Substitutions in a minibinder against a Bradyrhizobium CAAX prenyl protease 2-like protein

The target is the CAAX prenyl protease 2/Lysostaphin resistance protein A-like domain-containing protein from Bradyrhizobium.

Target sequence: MLVWLIGGCIAGPVTEEFIVRGFLFRGWSESSLGPIGAIFLTSAVWALYHTQYDWFGRAIIFAFGLVLGHLRWTSKSTWTTVVAHSACNTFILFTLGRYI

Starting binder sequence: LVEELRREIAELEAVFMKRFAKIFPLIAKAAKFWGKLSSGKGSKKTFEKYLEKAADLLVEHTKSQELMQQLAKLEDMLAAEEAKEAAASGN

The predicted pose of the binder on its target:
């Protein structure tokens, strides 16, 4: 349990959101892609990073990425997306068990 | 077999905790440099330091995810063995 709380609910969301919604989103949203293009591209890259999942699982991750990307754009805060990501992973951990 | 799996799980958890201790400082450093870049105070050297720490963090994150996948497999095996023993004992 402790490993899953620390790794899955804290370290993972912080690391992933800093890279994807902090760095990649900012770079792509300031490019010719714009914020909407950045939302889609960051979501695609993040979903593809999850190689442990089949295509159905990656589609779910992609959809969640669209929500996080929209939240990043509207809130202008990567910390907001860290909290949202962590809360969702915590909810999943306690309802569906550990992330497989 | 159950006690052997529990020992292996405990050992892997200890390895994970040691790696997490390395991850936390990397998170703090990456966030610091990212904050400077986001506020417009960054230089070319600040960007280079951010990339260095972000790359180190990504490597450690990937290794931690691999450990977590190994731990999940062992936990599944332990749960299966415990269920077998419970069924055999009439619980």
């Amino acid at each position: 349990m402790l490993v899953w709380l620390i790794g899955g609910c804290i370290a993972g969301p912080v690391t992933e959101e800093f890279i994807v919604r902090g760095f990649l989103f900012r770079g792509w949203s300031e490019s010719s892609l714009g914020p909407i293009g950045a939302i889609f591209l960051t979501s695609a890259v993040w979903a593809l990073y999850h190689t442990q999942y089949d295509w159905f699982g990656r589609a779910i991750i992609f959809a969640f990425g669209l929500v996080l990307g929209h939240l990043r754009w509207t809130s202008k805060s990567t910390w907001t997306t860290v909290v949202a990501h962590s809360a969702c992973n915590t909810f999943i951990l306690f309802t569906l068990g550990r992330y497989i | 077999l159950v006690e052997e799996l529990r020992r292996e799980i405990a050992e892997l958890e200890a390895v994970f905790m040691k790696r997490f201790a390395k991850i936390f400082p990397l998170i703090a450093k990456a966030a610091k440099f990212w904050g400077k870049l986001s506020s417009g105070k960054g230089s070319k050297k600040t960007f280079e330091k951010y990339l260095e720490k972000a790359a180190d963090l990504l490597v450690e994150h990937t290794k931690s995810q691999e450990l977590m996948q190994q731990l999940a497999k062992l936990e599944d095996m332990l749960a299966a063995e415990e269920a077998k023993e419970a069924a055999a004992s009439g619980n």

All structures and effects on binding given here are computed from a model of the interface, not measured.

1. The binder substitution E13L, in helix 1, ranks lower than the starting design. Neither sequence can be placed reliably on the target, so contacts cannot explain the cost of exchanging this acid for leucine. The starting design remains the parent, the design on which the next variant is built.

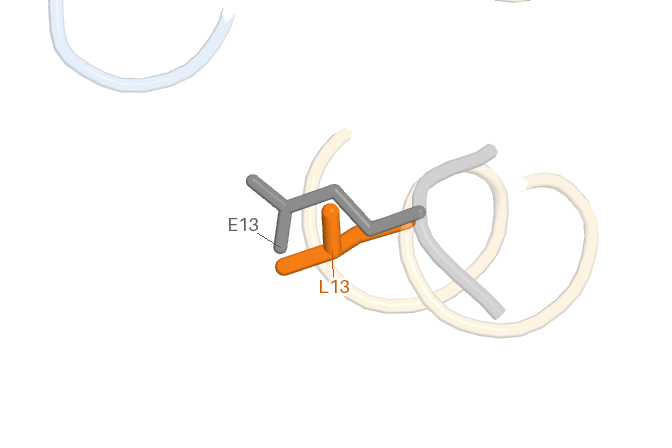
E13L, with the old binder laid onto the new pose, the old side chain gray and the new one orange; target residues, blue in close-ups, are too distant to be drawn here. Throughout, dashed lines are the polar contacts of just the one model drawn; the discussion ignores those that don't recur across predictions.

2. With I27T, also in helix 1, predicted binding is unchanged. Threonine keeps the branched shape of isoleucine but is smaller and more polar. The binder still has no well-defined position on the target, and I27 is retained.

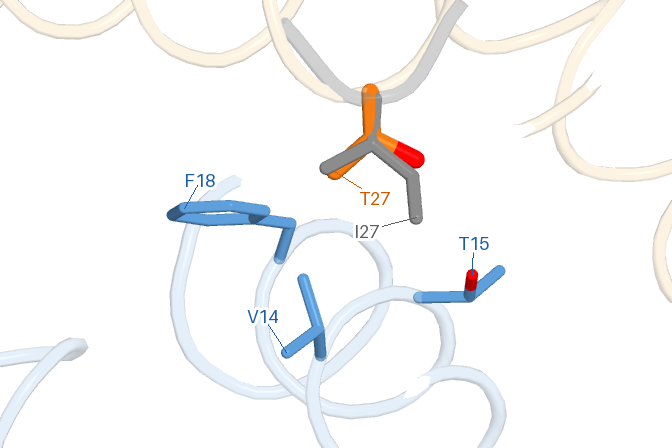
I27T with target residues V14, T15 and F18.

3. The S38D variant is predicted to bind more tightly. The binder now takes up a definite position, in which D38 of helix 1 forms a salt bridge with target R72, rests against target S77 and T78, and hydrogen bonds to both the backbone and side chain of T78. A carboxylate offers a charge that serine lacks, and it probably helps locate the helix on this polar patch. This variant becomes the parent.

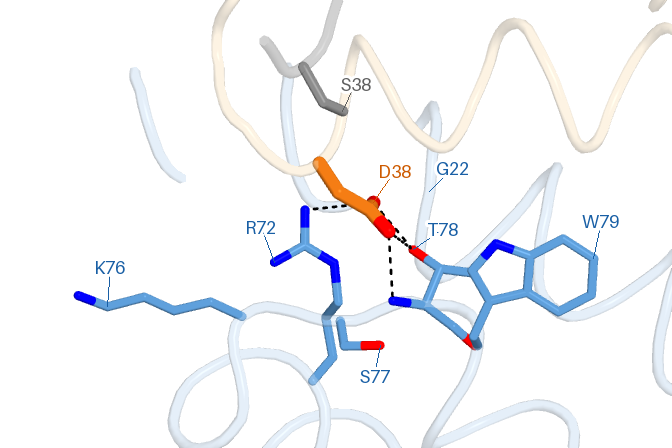
S38D, with the old binder laid onto the new pose, near target R72, S77 and T78.

4. Together, M17W, F47H and L57N are predicted to be damaging. In the parent, M17 of helix 1 lies against target L2, V3 and I6, while F47 and L57 of helix 2 meet target F23 and T15, respectively. The variant no longer docks reliably. Extra bulk at position 17 or greater polarity at 47 and 57 could disrupt this largely nonpolar packing, but their effects cannot be separated. None is kept.

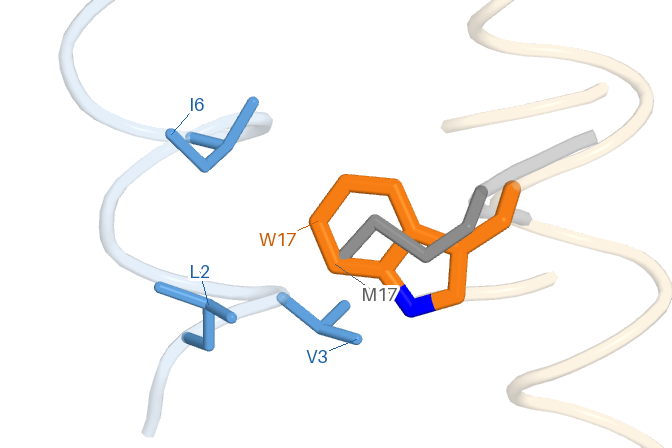
M17W with target residues L2, V3 and I6.

5. F20L is predicted to be tolerated. In helix 1, F20 contacts target I6 and A11, whereas the smaller leucine reaches only I6. Binder F24 picks up target I6, I10 and A11, which may offset the losses, among them the salt bridge from binder D38 to target R72. With no net gain, the parent stays.

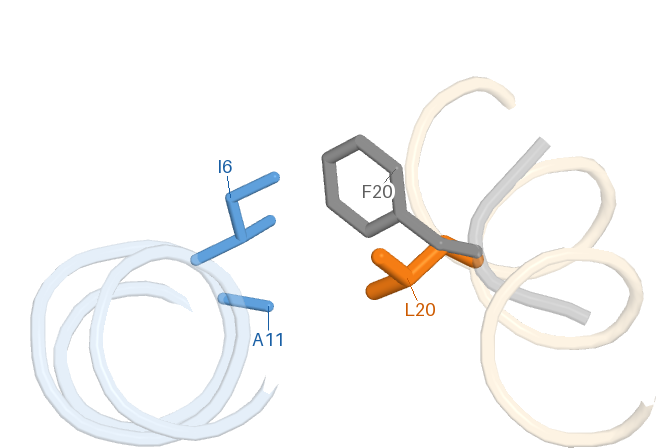
F20L with target residues I6 and A11.

6. Predicted binding is improved by L51G in helix 2. Leucine sits against target F23, which glycine only grazes. However, binder F47 now reaches target R26 and G27, and binder W34 packs against target T78, although binder A31 leaves target W79. Glycine usually destabilizes a helix, so the likely benefit is that removing the side chain lets its neighbors settle closer to the target. L51G is carried forward.

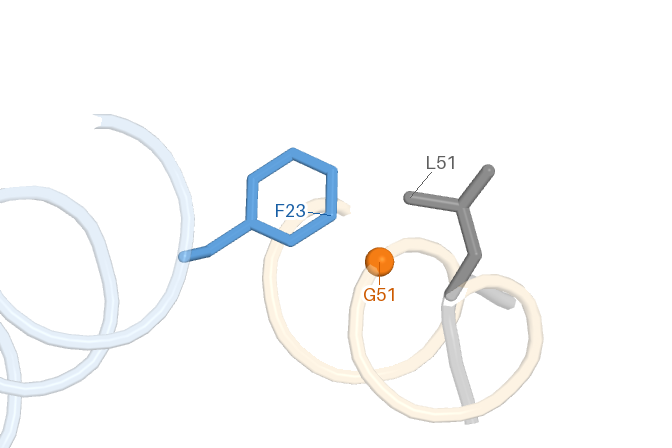
L51G beside target F23.

7. The Q69N variant ranks level with the parent. Q69 in helix 2 hydrogen bonds to Q52 in a target loop, and asparagine, shorter by a methylene group, scarcely reaches that residue. The hydrogen bond therefore seems to contribute little. Q69 is retained.

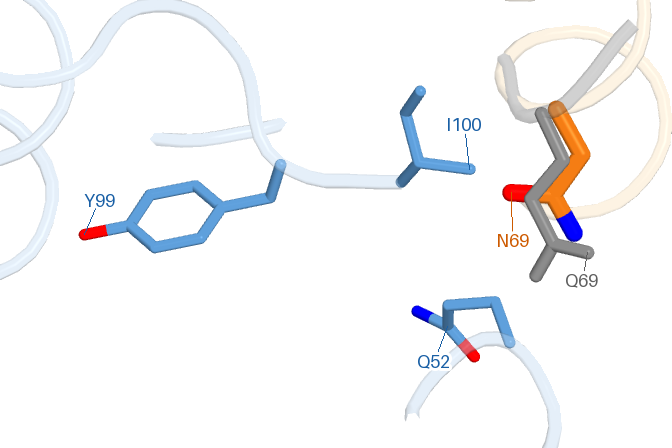
Q69N with target residues Q52, Y99 and I100.

8. The variant combining A30L, D38Q and Y50L is predicted to bind more weakly. Binder A30 contacts target F18, and binder Y50 contacts target F18, G22 and F23, but neither new leucine finds a consistent partner. Neutral Q38 loses the salt bridge to target R72 and the hydrogen bonds to target T78, and binder W34 loses its packing against target T78, W79 and V82. Loosening of this whole region is a plausible cause, though no single substitution can be blamed from this variant. The set is discarded.

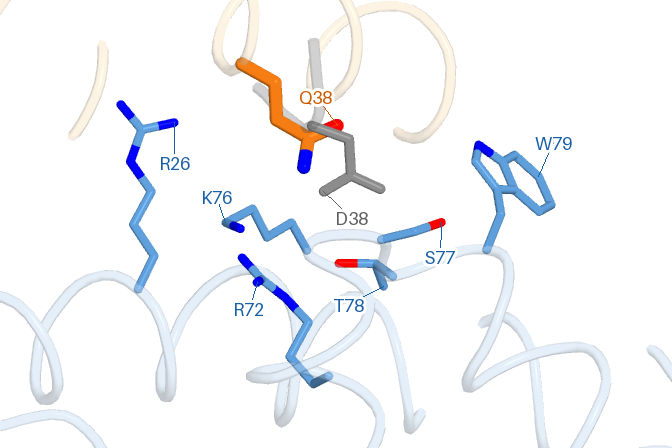
D38Q with target residues including R26, R72, K76 and T78.

9. Y50L alone leaves predicted binding unchanged. Leucine gives up the tyrosine's hydrogen bond to the backbone of target F18 and its contacts with target G22 and F23, but it still touches F18, now joined by binder K53. The preceding loss therefore probably involves A30L, D38Q or an interaction among the substitutions. The parent keeps Y50.

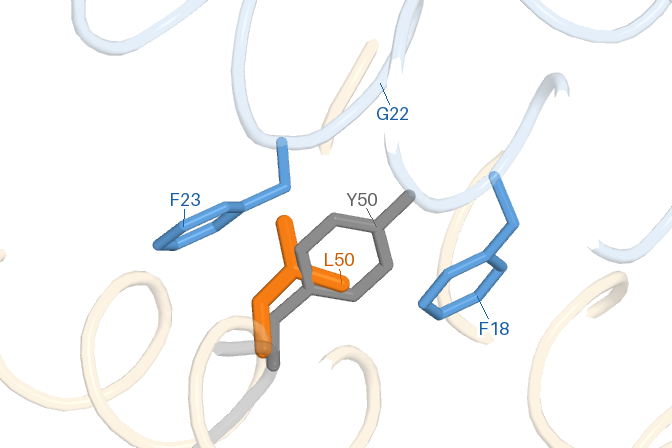
Y50L with target residues F18, G22 and F23.

10. A72W, in helix 2, is predicted to be tolerated. Both alanine and tryptophan lie against target W4 and R98, although the backbone hydrogen bond to R98 is absent in the variant. The large ring finds no new partner, which may explain why it adds nothing, and it is not adopted.

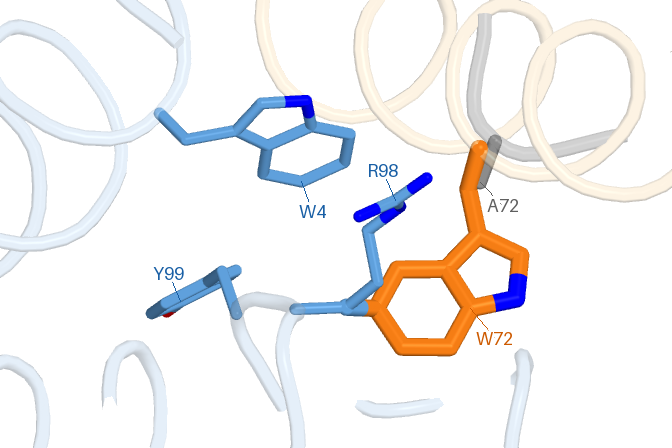
A72W with target residues W4, R98 and Y99.

11. With E75M, one helical turn farther along, predicted binding is again unchanged. E75 hydrogen bonds to target W4 and pairs with the charge of target R98, while methionine merely brushes W4. These polar interactions near the end of helix 2 appear dispensable, however favorable they look. The parent is kept.

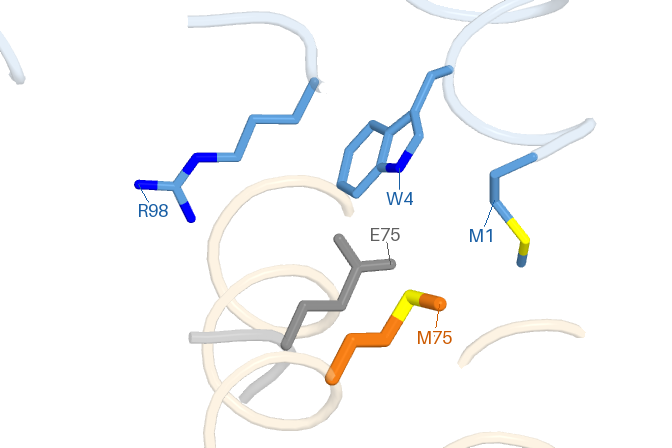
E75M with target residues M1, W4 and R98.

12. The W34D variant is predicted to bind much more tightly. In helix 1, W34 spreads over target F18, T78, W79 and V82. Aspartate preserves the F18 contact and a hydrogen bond to T78, and adds a salt bridge and a backbone hydrogen bond to target R26. Binder D38 also switches from target R72 to R26, and binder Y50 gains a hydrogen bond to the backbone of target F23. Gathering acids around this arginine seems to be worth much more than the broad packing of the indole ring. This variant becomes the parent.

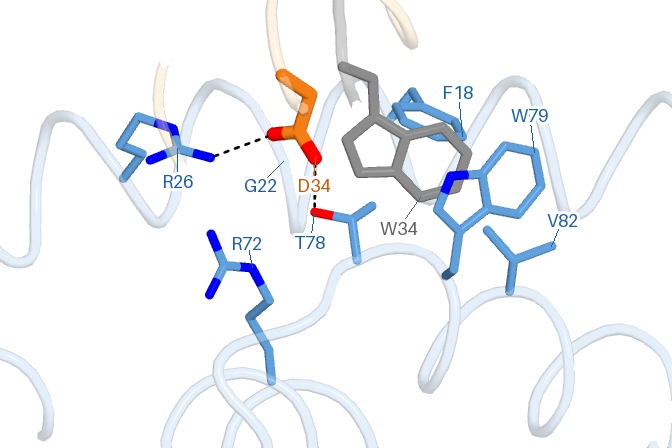
W34D with target residues including F18, R26, T78 and W79.

13. The combination of F20M, L58A and M68R is predicted to be advantageous. In helix 2, R68 keeps methionine's contacts with target W4 and G7, adds target V3, and hydrogen bonds to the backbone of target Y99 and I100. Arginine suits such a site because its stem can pack while its tip donates hydrogen bonds to a loop. Binder M20 touches target I6, and binder F24 gains target I6, I10 and A11, as it does with F20L. Binder A58 loses the leucine's contact with target Y49. The share of each substitution is unknown, and all three enter the parent.

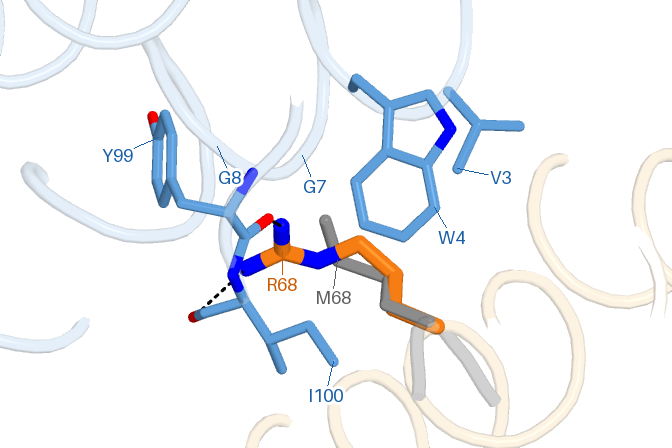
M68R with target residues including V3, W4, Y99 and I100.

14. A variant carrying F16L, G51W and H61T ranks far lower. L16 keeps the phenylalanine's contact with target V3 but not G7, and W51 puts bulk back against target F23. In helix 2, H61 spans target T15, E16 and Y49 and hydrogen bonds to E16, whereas threonine contacts and hydrogen bonds to T15 alone. Any of these changes could contribute to the loss, and all are dropped.

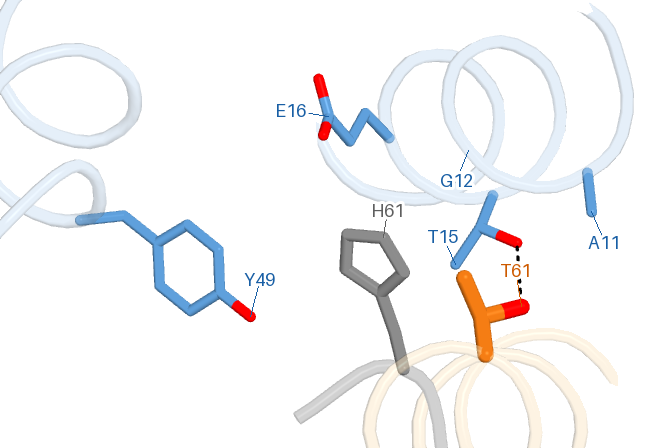
H61T with target residues including T15, E16 and Y49.

15. G51D on its own is predicted to bind far worse. Aspartate presses against target F23, binder F47 loses target F23 and G27, and binder Y50 loses its hydrogen bond to the F23 backbone. Binder D38 regains target R72 without rescuing the variant. A charge is poorly suited to this nonpolar surface, but since leucine also ranks below glycine, crowding is probably part of the cause. G51 stays.

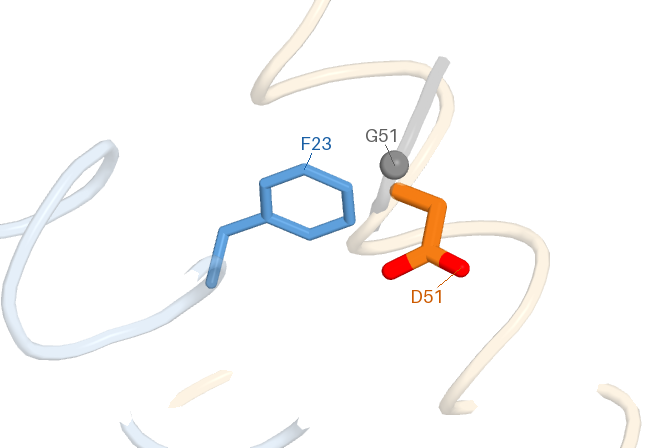
G51D beside target F23.

16. Predicted binding is reduced by F16I in helix 1. Like leucine, isoleucine touches target V3 but not G7, and binder M17 also loses target L2. A glycine leaves a shallow hollow on a helix, which a flat ring may cover better than a branched chain. Binder M20 now reaches G7, apparently without making up the difference. F16 is retained.

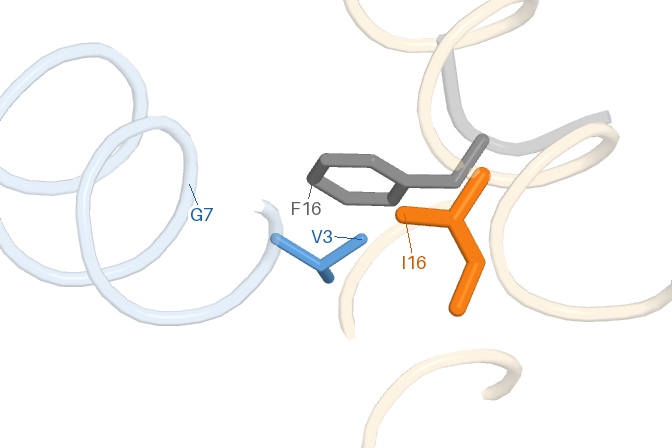
F16I with target residues V3 and G7.

17. The L37F variant is predicted to bind more weakly. Both side chains lie against target R26 from helix 1, so the local contacts do not explain the result. Elsewhere, binder Y50 and A72 lose their packing with target F18 and R98, respectively, suggesting that the larger ring shifts the binder. L37 is retained.

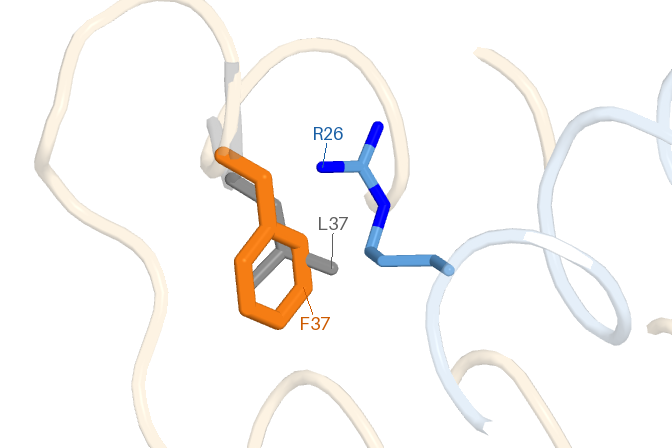
L37F beside target R26.

The best design is variant 13, which carries F20M, W34D, S38D, L51G, L58A and M68R. It has a confidently modelled interface and is predicted to bind far better than the starting design.

Final binder sequence: LVEELRREIAELEAVFMKRMAKIFPLIAKAAKFDGKLDSGKGSKKTFEKYGEKAADLAVEHTKSQELRQQLAKLEDMLAAEEAKEAAASGN

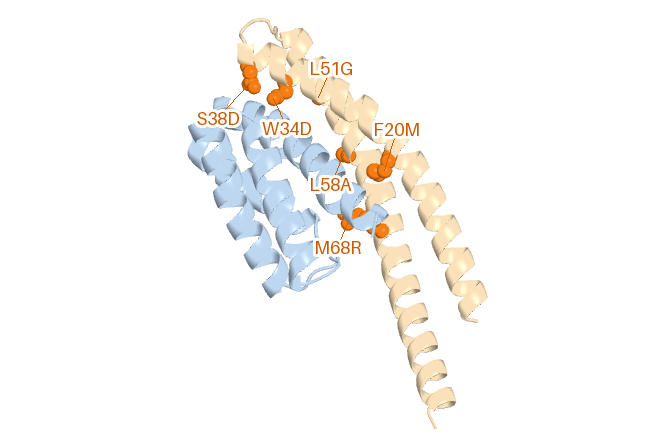
The final complex, with the target pale blue, the binder pale orange and the side chains that differ from the start shown as orange spheres.

The predictions favor a binder that places short acidic side chains at positions 34 and 38, where both pair with target R26 and D34 also hydrogen bonds to target T78. Leucine is preferred to phenylalanine beside them at 37. Around target F23, they favor glycine at binder position 51, which appears to leave room for binder F47 and Y50.

Along the target's first helix, the favored surface is mostly nonpolar. It comprises a phenylalanine at binder position 16 over target V3 and G7, supported by binder M17, M20 and F24. In helix 2, binder H61 hydrogen bonds to target E16 and binder R68 to the backbone of target Y99 and I100, although the evidence for both comes from combined substitutions. Binder positions 20, 50, 69, 72 and 75 each tolerate the single replacement tried.

The predictions argue against bulk or negative charge at binder position 51, tryptophan at 34, phenylalanine at 37 and isoleucine at 16. Less directly, they also disfavor removing the charge at 38 or disturbing the nonpolar set of M17, F47 and L57.